# A minibinder for a Branchiostoma phospholipase A2-like protein

The binder covers a surface built from a target helix and several neighboring loops, where aromatic and aliphatic side chains lie among scattered polar and charged groups. The target is a phospholipase A2-like protein from Branchiostoma, and the binder has 64 residues.

Target sequence: MLTVLVAVALCGMASATPQTKFAINYPGTLWCGTGTPNADPYEPQLGNPPSVDRCCLGHYLCPDYIPAWAEKYGMTNMRPHTITSCDCGRTLYACLQDEYYDNPAVQTEAEAVGYLFSNVMGACFEWEEGPDGSPMAVPAYLPLWSTS

Starting binder: MSERLSPEERLYAEKREAFRFFLVLALKRMRDTGAPREEIREYEQLLRDLDAGKIDPEDFDFFH

Folding the sequences together gives this model.
């Protein structure tokens, strides 16, 4: 049973803004979504459809990310969610585009996940060279999902 | 439906529309593959809450 957790802090404090984080995956996948994946980090498995889920696993393993509200790489992430480097985002986008065009059996899944990661969560960062040659992040956006 | 939405309002509307579309596609797959009824109800509630303005797509976090 998959449960979306809605943490409502104290029912009697309805006037307080809830600090709720929703966890949601595209159904059947292990890596195409939010929150902690339900998979063994030492033996990662793929859910269904496996080709789309492999795209998402690659994104999950992105080495360069800035958590919500955090400062990293000379940039403050002003989003309430983690952003990754645009390199990771572009790799995911291309992977899903390939599935969309080349694998009709998973076209709907590629599209759904594409909308999620590109249109909903499309914020990312690009690298710029800082004054001392160290990398710095600057905010950017992935292209919106498009199949024209 | 007003063409006078600010750029920020248009972006937010696009995010809501995209998230709604994602939920609709997710529900279709769950129904087609026979997912547990409780999971379907949870996603149906998310869709209702999104349409009622009770949740913000920005509150989801993909990487932990």
């Amino acid at each position: 049973m998959l449960t979306v957790l809605v943490a409502v802090a104290l029912c009697g404090m309805a006037s307080a803004t809830p600090q709720t984080k929703f966890a949601i995956n595209y159904p059947g996948t292990l890596w195409c979504g939010t929150g902690t994946p339900n998979a063994d980090p030492y033996e990662p498995q793929l859910g269904n459809p496996p080709s789309v889920d492999r795209c998402c696993l690659g994104h999950y393993l992105c080495p360069d990310y800035i958590p919500a509200w955090a400062e990293k790489y000379g940039m403050t992430n002003m989003r309430p969610h983690t952003i990754t480097s645009c390199d990771c985002g572009r790799t995911l986008y291309a992977c899903l585009q390939d599935e969309y065009y080349d694998n009709p059996a998973v076209q709907t899944e590629a599209e759904a996940v594409g909308y999620l990661f590109s249109n909903v969560m499309g914020a990312c960062f690009e690298w710029e060279e800082g004054p001392d040659g160290s990398p710095m992040a600057v905010p950017a956006y992935l292209p919106l999902w498009s199949t024209s | 439906m007003s063409e006078r939405l600010s750029p920020e309002e248009r972006l937010y509307a696009e995010k809501r529309e995209a998230f709604r579309f994602f939920l609709v596609l997710a529900l279709k797959r769950m129904r087609d593959t026979g997912a547990p009824r409780e999971e379907i109800r949870e996603y149906e509630q998310l869709l209702r809450d999104l349409d009622a303005g009770k949740i913000d797509p920005e509150d989801f976090d993909f990487f932990h």

All structures are computed, and every effect comes from comparing predicted interfaces rather than from measurement.

The binder's first helix lies across target I24, Y26, P27 and the helical stretch from T108 to V120. Its second helix contributes Y43, and its C-terminal loop reaches target R79, H81 and T82. Each candidate is compared with the reference, the best design so far, beginning with the starting binder.

## Candidate 1: F19Y and R29E

Probably, F19Y and R29E leave the binder holding the target far less tightly. No reliable pose emerges. In the reference, binder F19 rests on target L116 and V120, while binder R29 lies against target Y26, hydrogen-bonds to the P27 backbone and forms a salt bridge with E109. Glutamate would turn that attraction into repulsion, and tyrosine brings a hydroxyl to a nonpolar patch. Either could contribute.

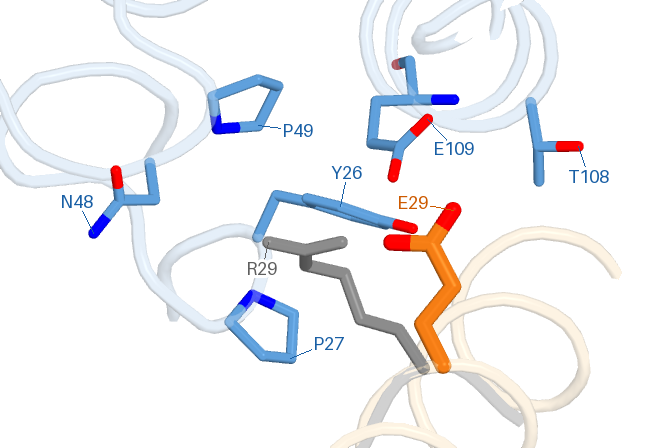
R29E, laid onto the reference pose near target Y26, P27 and E109, with the old side chain gray, the new one orange and target residues blue. These views use one predicted model apiece and draw its polar contacts as dashes; only those that persist from model to model count as bonds in the text.

## Candidate 2: F22L, E39R, E42K and F63M

This set is predicted to be very unfavorable for binding. The model cannot place the binder with confidence. Binder E39 and E42 have little or no target contact to lose, but F22 nestles among target I24, Y26, A112 and L116, and binder F63 meets target Y60 and T82. Shrinking the well-surrounded F22 is a plausible cause, though four simultaneous replacements leave that open.

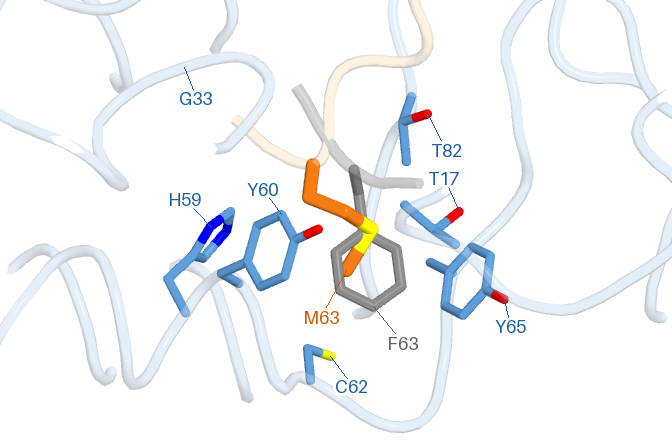
F63M near target H59, Y60 and T82.

## Candidate 3: H64Q

H64Q is expected to leave binding about as it is. The binder's terminal histidine only grazes target Y60, and glutamine finds no lasting partner. Binder F60 also loses touch with target F22. Neither contact appears to matter much, and the reference stays.

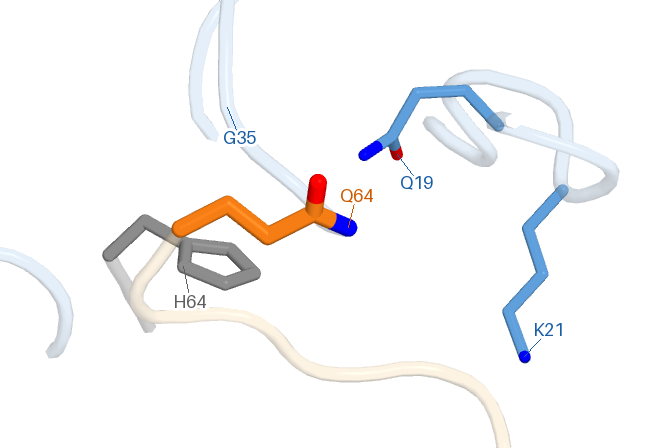
H64Q with target Q19, K21 and G35.

## Candidate 4: D61A

Carrying D61A, the binder is predicted to bind about as before. Binder D61 sits against target H81 and hydrogen-bonds to both the side chain and backbone of T82, whereas alanine merely brushes H81. The pose shifts: binder R29 gains a hydrogen bond to the target N48 backbone, and binder F62 leaves target G33. Exposed hydrogen bonds compete with water, which may explain why losing these costs so little.

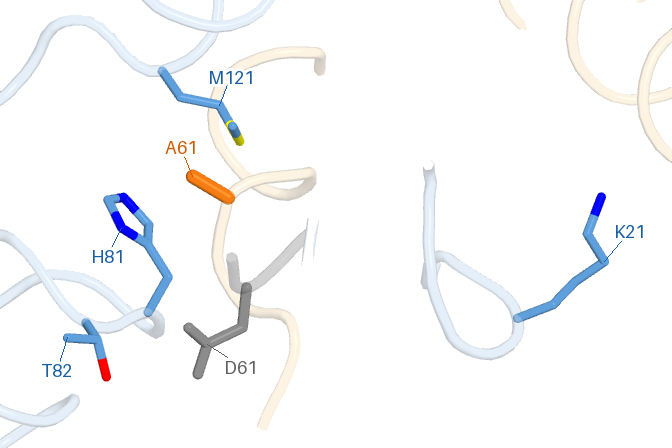
D61A beside target H81 and T82.

## Candidate 5: F62I

With F62I, the modelled association seems to hold. Binder F62 spans target G33, T34, L116, F117 and M121. Isoleucine keeps only F117 and M121 but adds a backbone hydrogen bond to T82. Elsewhere, binder F60 reaches target V120, binder R29 bonds to the target N48 backbone, and binder F19 loses target L116. These small rearrangements may offset the missing ring.

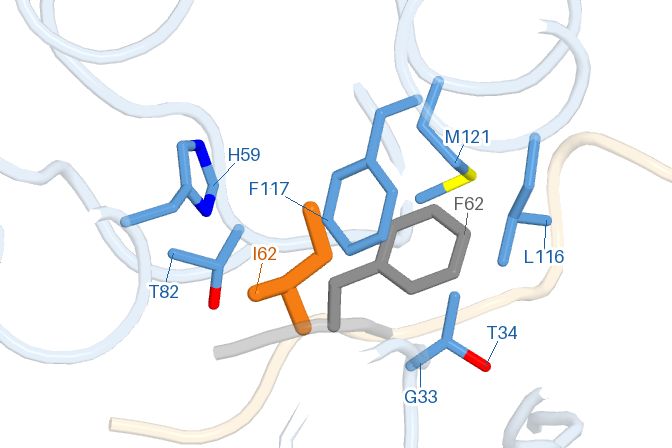
F62I among target T34, T82, F117 and M121.

## Candidate 6: E14N, A26S, I55E and D61E

These four probably leave the binder attached less tightly. The pose shifts, with binder residue 14 moving from target L144 to A112, and binder residue 26 from target Y26 and P27 to P80. Binder E55 loses isoleucine's faint contact with target F22, and binder E61 gives up H81 and T82 to skim target Y115 and N119. Since alanine also forfeits the T82 bonds without harm, displacement of the first helix is the likelier explanation.

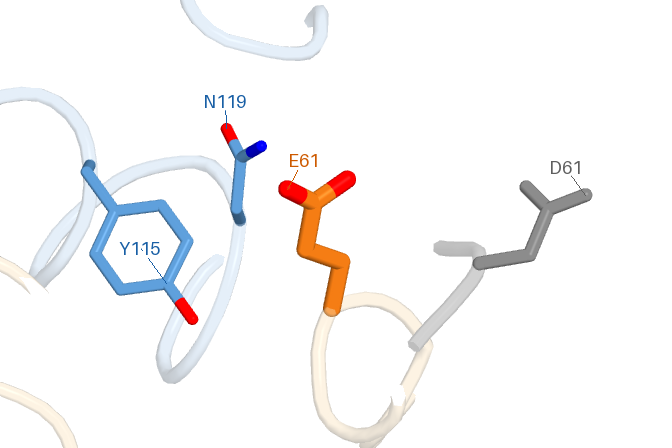
D61E near target Y115 and N119, with the old binder laid onto the new pose.

## Candidate 7: A18M, E42R, E58R and F62L

The combination is computed to be strongly unfavorable for binding. No dependable complex is found. Binder A18 sits against target N119, where methionine may not fit, and E58R puts a positive charge where the binder had a salt bridge with target R79. These seem stronger suspects than the other two, because binder E42 has no steady partner and position 62 already tolerates an aliphatic side chain.

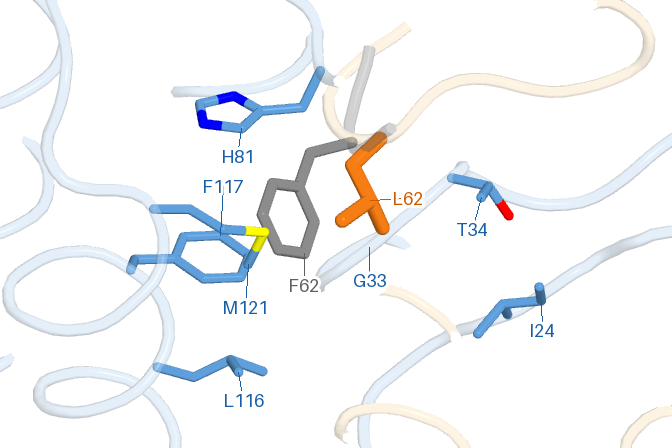
F62L near target T34, L116, F117 and M121.

## Candidate 8: L11F, A26H, R29H and Y43I

These replacements are expected to weaken binding greatly. The binder's placement becomes uncertain. Binder L11 hardly reaches target Y141, but the other three residues converge on the target loop from I24 to P27. Histidine may crowd the space A26 occupies, and at 29 it lacks arginine's reach and dependable charge. Isoleucine cannot reproduce the hydrogen bond from binder Y43 to the target N25 backbone.

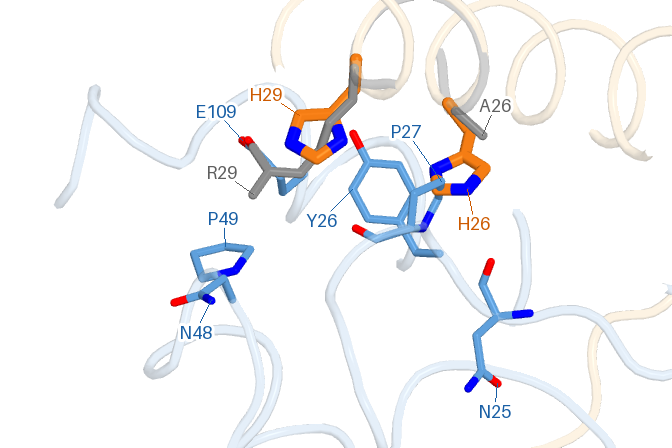
R29H and A26H near target Y26, P27 and E109, laid onto the reference pose.

## Candidate 9: F22V and E42Y

Bearing F22V and E42Y, the binder is predicted to bind much less readily. There is no trustworthy pose to inspect. Binder E42 makes no steady contact, so suspicion falls on position 22. Valine is probably too short to bridge target I24 and Y26 on one side and A112 and L116 on the other, and it is a poor helix former.

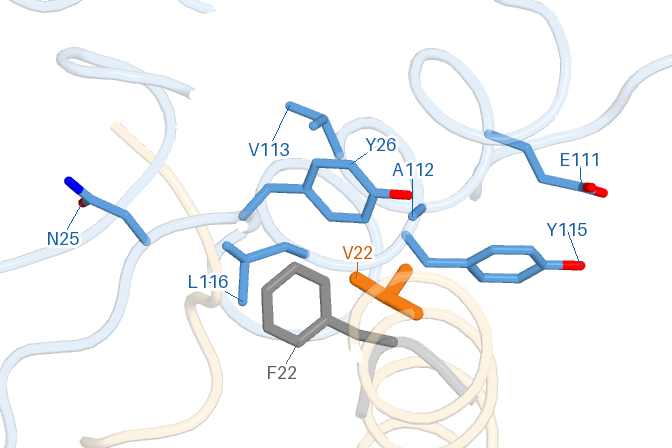
F22V near target Y26, A112 and L116, laid onto the reference pose.

## Candidate 10: F21I, I55V, D61A and F62Q

With these four, the predicted association improves. Binder I21 keeps phenylalanine's contact with target Y115 but drops E111, and binder V55 settles more firmly against target F22. Binder A61 trades H81 and T82 for target A23, while Q62 takes up those two. Binder F63 now covers part of the patch vacated by F62, and R29 bonds to the target N48 backbone. D61A is neutral alone, and no single replacement can be credited. All four enter the new reference.

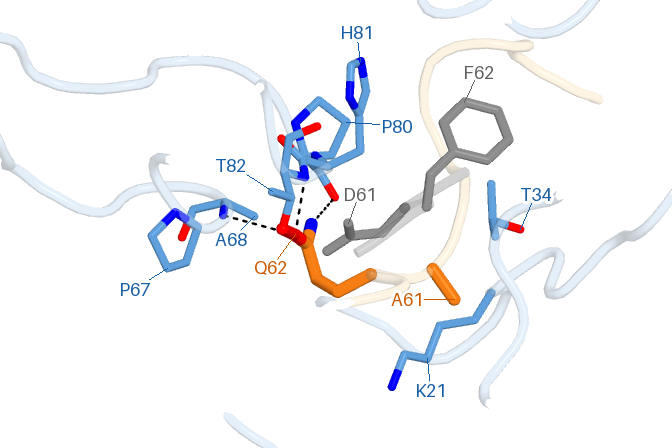
F62Q and D61A near target H81 and T82, with the old binder laid onto the new pose.

## Candidate 11: M30L and F63K

Probably, M30L and F63K leave the binder gripping the target more tightly. Binder L30 rests on target P27 as methionine did. Binder F63 had touched target G33, T34, H59, Y60 and F117, yet lysine holds no steady contact here, and binder F60 loses its packing against target T34. The contacts do not explain the gain. Both replacements are carried forward.

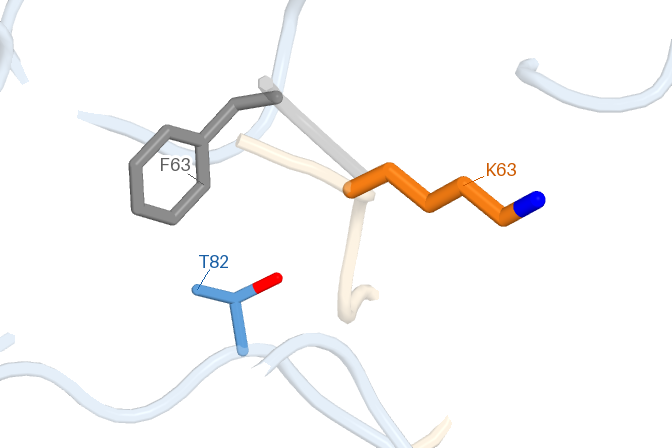
F63K near target T82, with the old binder laid onto the new pose.

## Candidate 12: H64Q

On this reference, H64Q is predicted to be neutral for binding. Binder H64 now lies against target Y60 and makes a backbone hydrogen bond to T82, while glutamine only skims T82. Even these fuller contacts seem dispensable, as might be expected at a flexible chain end. The reference keeps histidine.

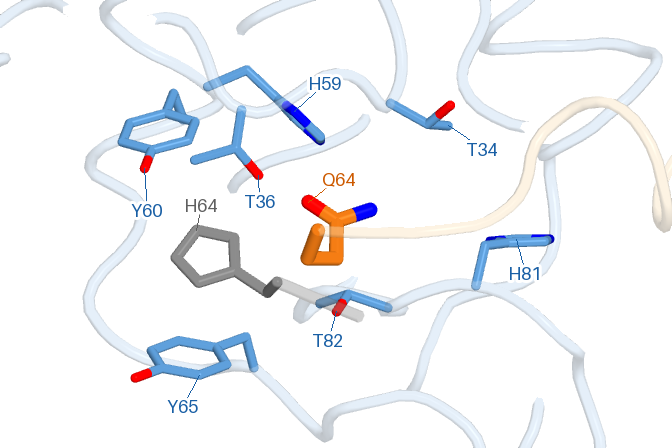
H64Q near target Y60, Y65 and T82.

## Candidate 13: R29F, Y43F, E58P and Q62G

This group is expected to weaken binding. The binder adopts a different pose. Binder F29 meets target I24, Y26 and L116, without arginine's salt bridge or hydrogen bonds. Binder F43 lacks the hydroxyl for target N25 and moves to target F22. Binder P58 abandons R79 for target F22 and W69, and G62 makes backbone hydrogen bonds to target T34 and T36. The new contacts apparently fail to replace the polar links that may orient the binder.

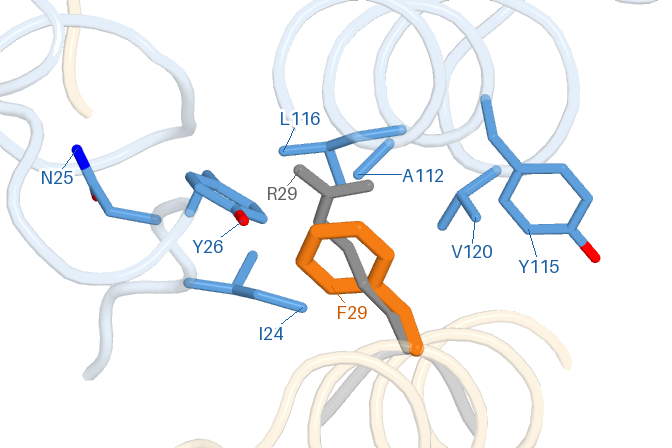
R29F among target I24, Y26 and L116, with the old binder laid onto the new pose.

## Candidate 14: A18G

With A18G in place, the binder is predicted to bind more readily. Binder A18 presses on target Y115 and N119, whereas glycine barely meets these and V120. Meanwhile, binder E14 gains a backbone hydrogen bond to target N119, and binder L46 reaches target F22. Glycine usually destabilizes a helix, but removing the methyl group may let the two proteins sit closer. This becomes the reference.

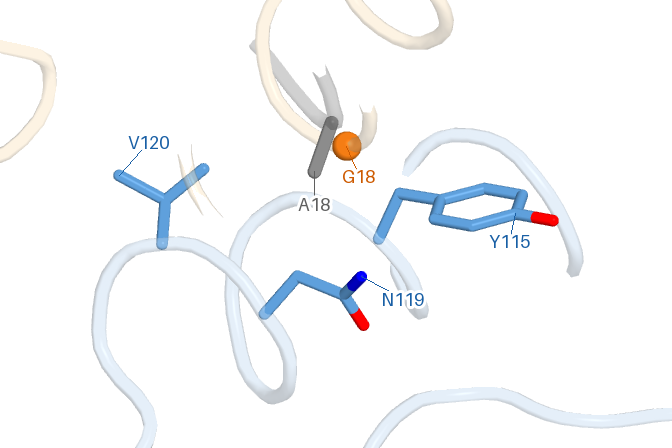
A18G facing target Y115, N119 and V120.

## Candidate 15: L25I and E58M

With L25I and E58M, the modelled association seems to deteriorate. Binder I25 retains leucine's contacts with target T108 and A112 and adds Y26. Binder M58, however, loses glutamate's salt bridge with target R79, its hydrogen bond to H81 and its packing on P80 and H81. The pose shifts, and binder A61 leaves target H81 and M121. Losing glutamate is the more obvious cause, though isoleucine's branching could also disturb the helix.

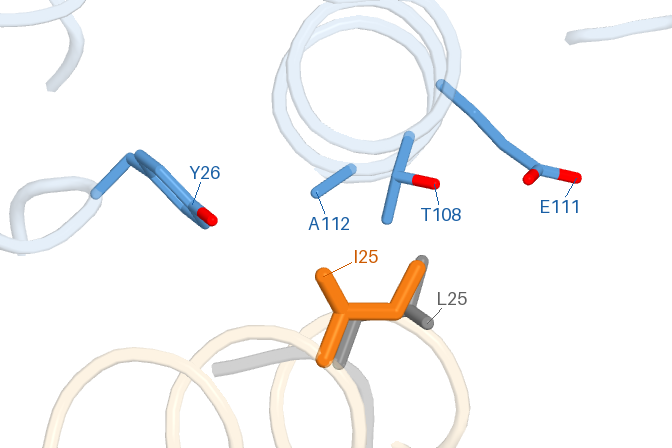
L25I near target Y26, T108 and A112.

## Candidate 16: F22I, L25Y, R29N and E58R

These four probably leave the binder far more loosely attached. It docks differently. Binder I22 keeps target I24 but otherwise moves to P80, H81, V120 and M121. Binder Y25 slides to target Y115, L116 and V120, hydrogen-bonding to the A112 backbone. Binder N29 still touches target Y26 and P27 but has no salt bridge, and R58 leaves target R79 for W69. Plentiful new contacts apparently cannot make up for the original fit.

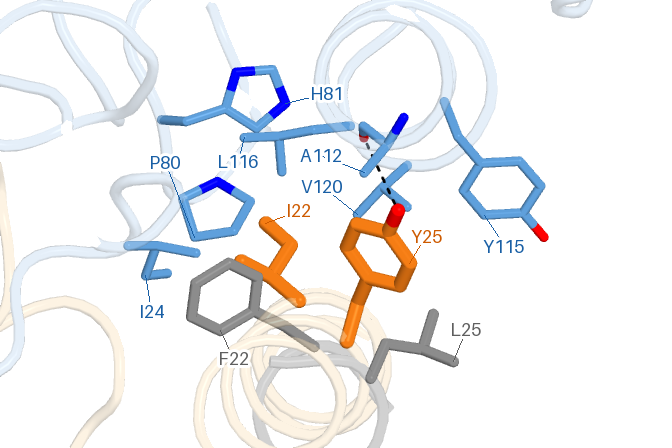
F22I and L25Y near target I24, A112 and L116, with the old binder laid onto the new pose.

## Candidate 17: K15R, F22E, L25N and Q62R

This set is predicted to be highly unfavorable for binding. The model settles on no credible arrangement. K15R preserves a positive charge near target R79, and binder Q62 has only glancing contacts with target K21 and T34. The likelier damage comes from F22E and L25N, which put a charge and an amide against the largely nonpolar surface around target A112.

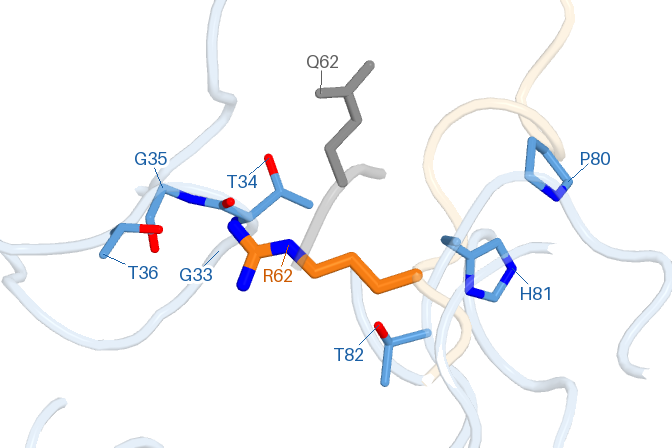
Q62R near target T34, H81 and T82, laid onto the reference pose.

## The resulting design

Candidate 14 is the best overall, with a confidently modelled interface and far better predicted binding than the start. It carries A18G, F21I, M30L, I55V, D61A, F62Q and F63K.

Final binder: MSERLSPEERLYAEKREGFRIFLVLALKRLRDTGAPREEIREYEQLLRDLDAGKVDPEDFAQKH

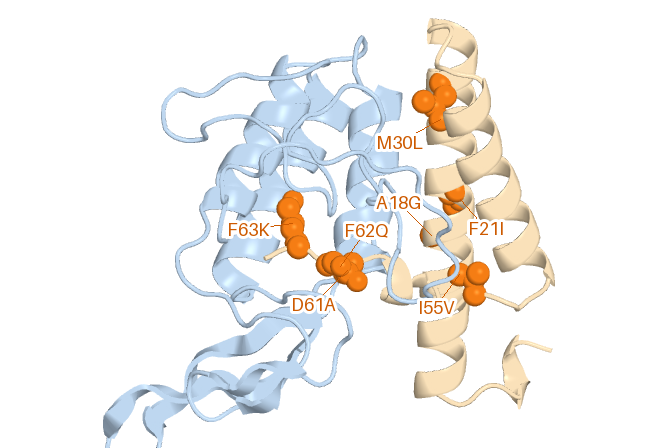
The final complex, with the target pale blue, the binder pale orange and side chains that differ from the start as orange spheres.

## What this target wants

The predictions favor a nonpolar center on the binder's first helix: F22 among target I24, Y26, A112 and L116, flanked by L25 on T108 and A112 and F19 on V120. Position 18 does best with glycine opposite target N119. Isoleucine at 21 and leucine at 30 fit against target Y115 and P27.

Around that center, they favor binder R29 paired with target E109, Y43 bonded to the target N25 backbone, and E58 paired with target R79. Every candidate replacing binder 22, 29, 43 or 58 fares worse, although always alongside other replacements. Binder F60, never replaced, rests on target F22 and I24, while positions 61 to 64 are more forgiving and need no large hydrophobic side chains.

The models argue against shrinking or charging position 22, putting a polar residue at 25 and removing or reversing either salt bridge. Bulk at 18 or 26 also looks risky.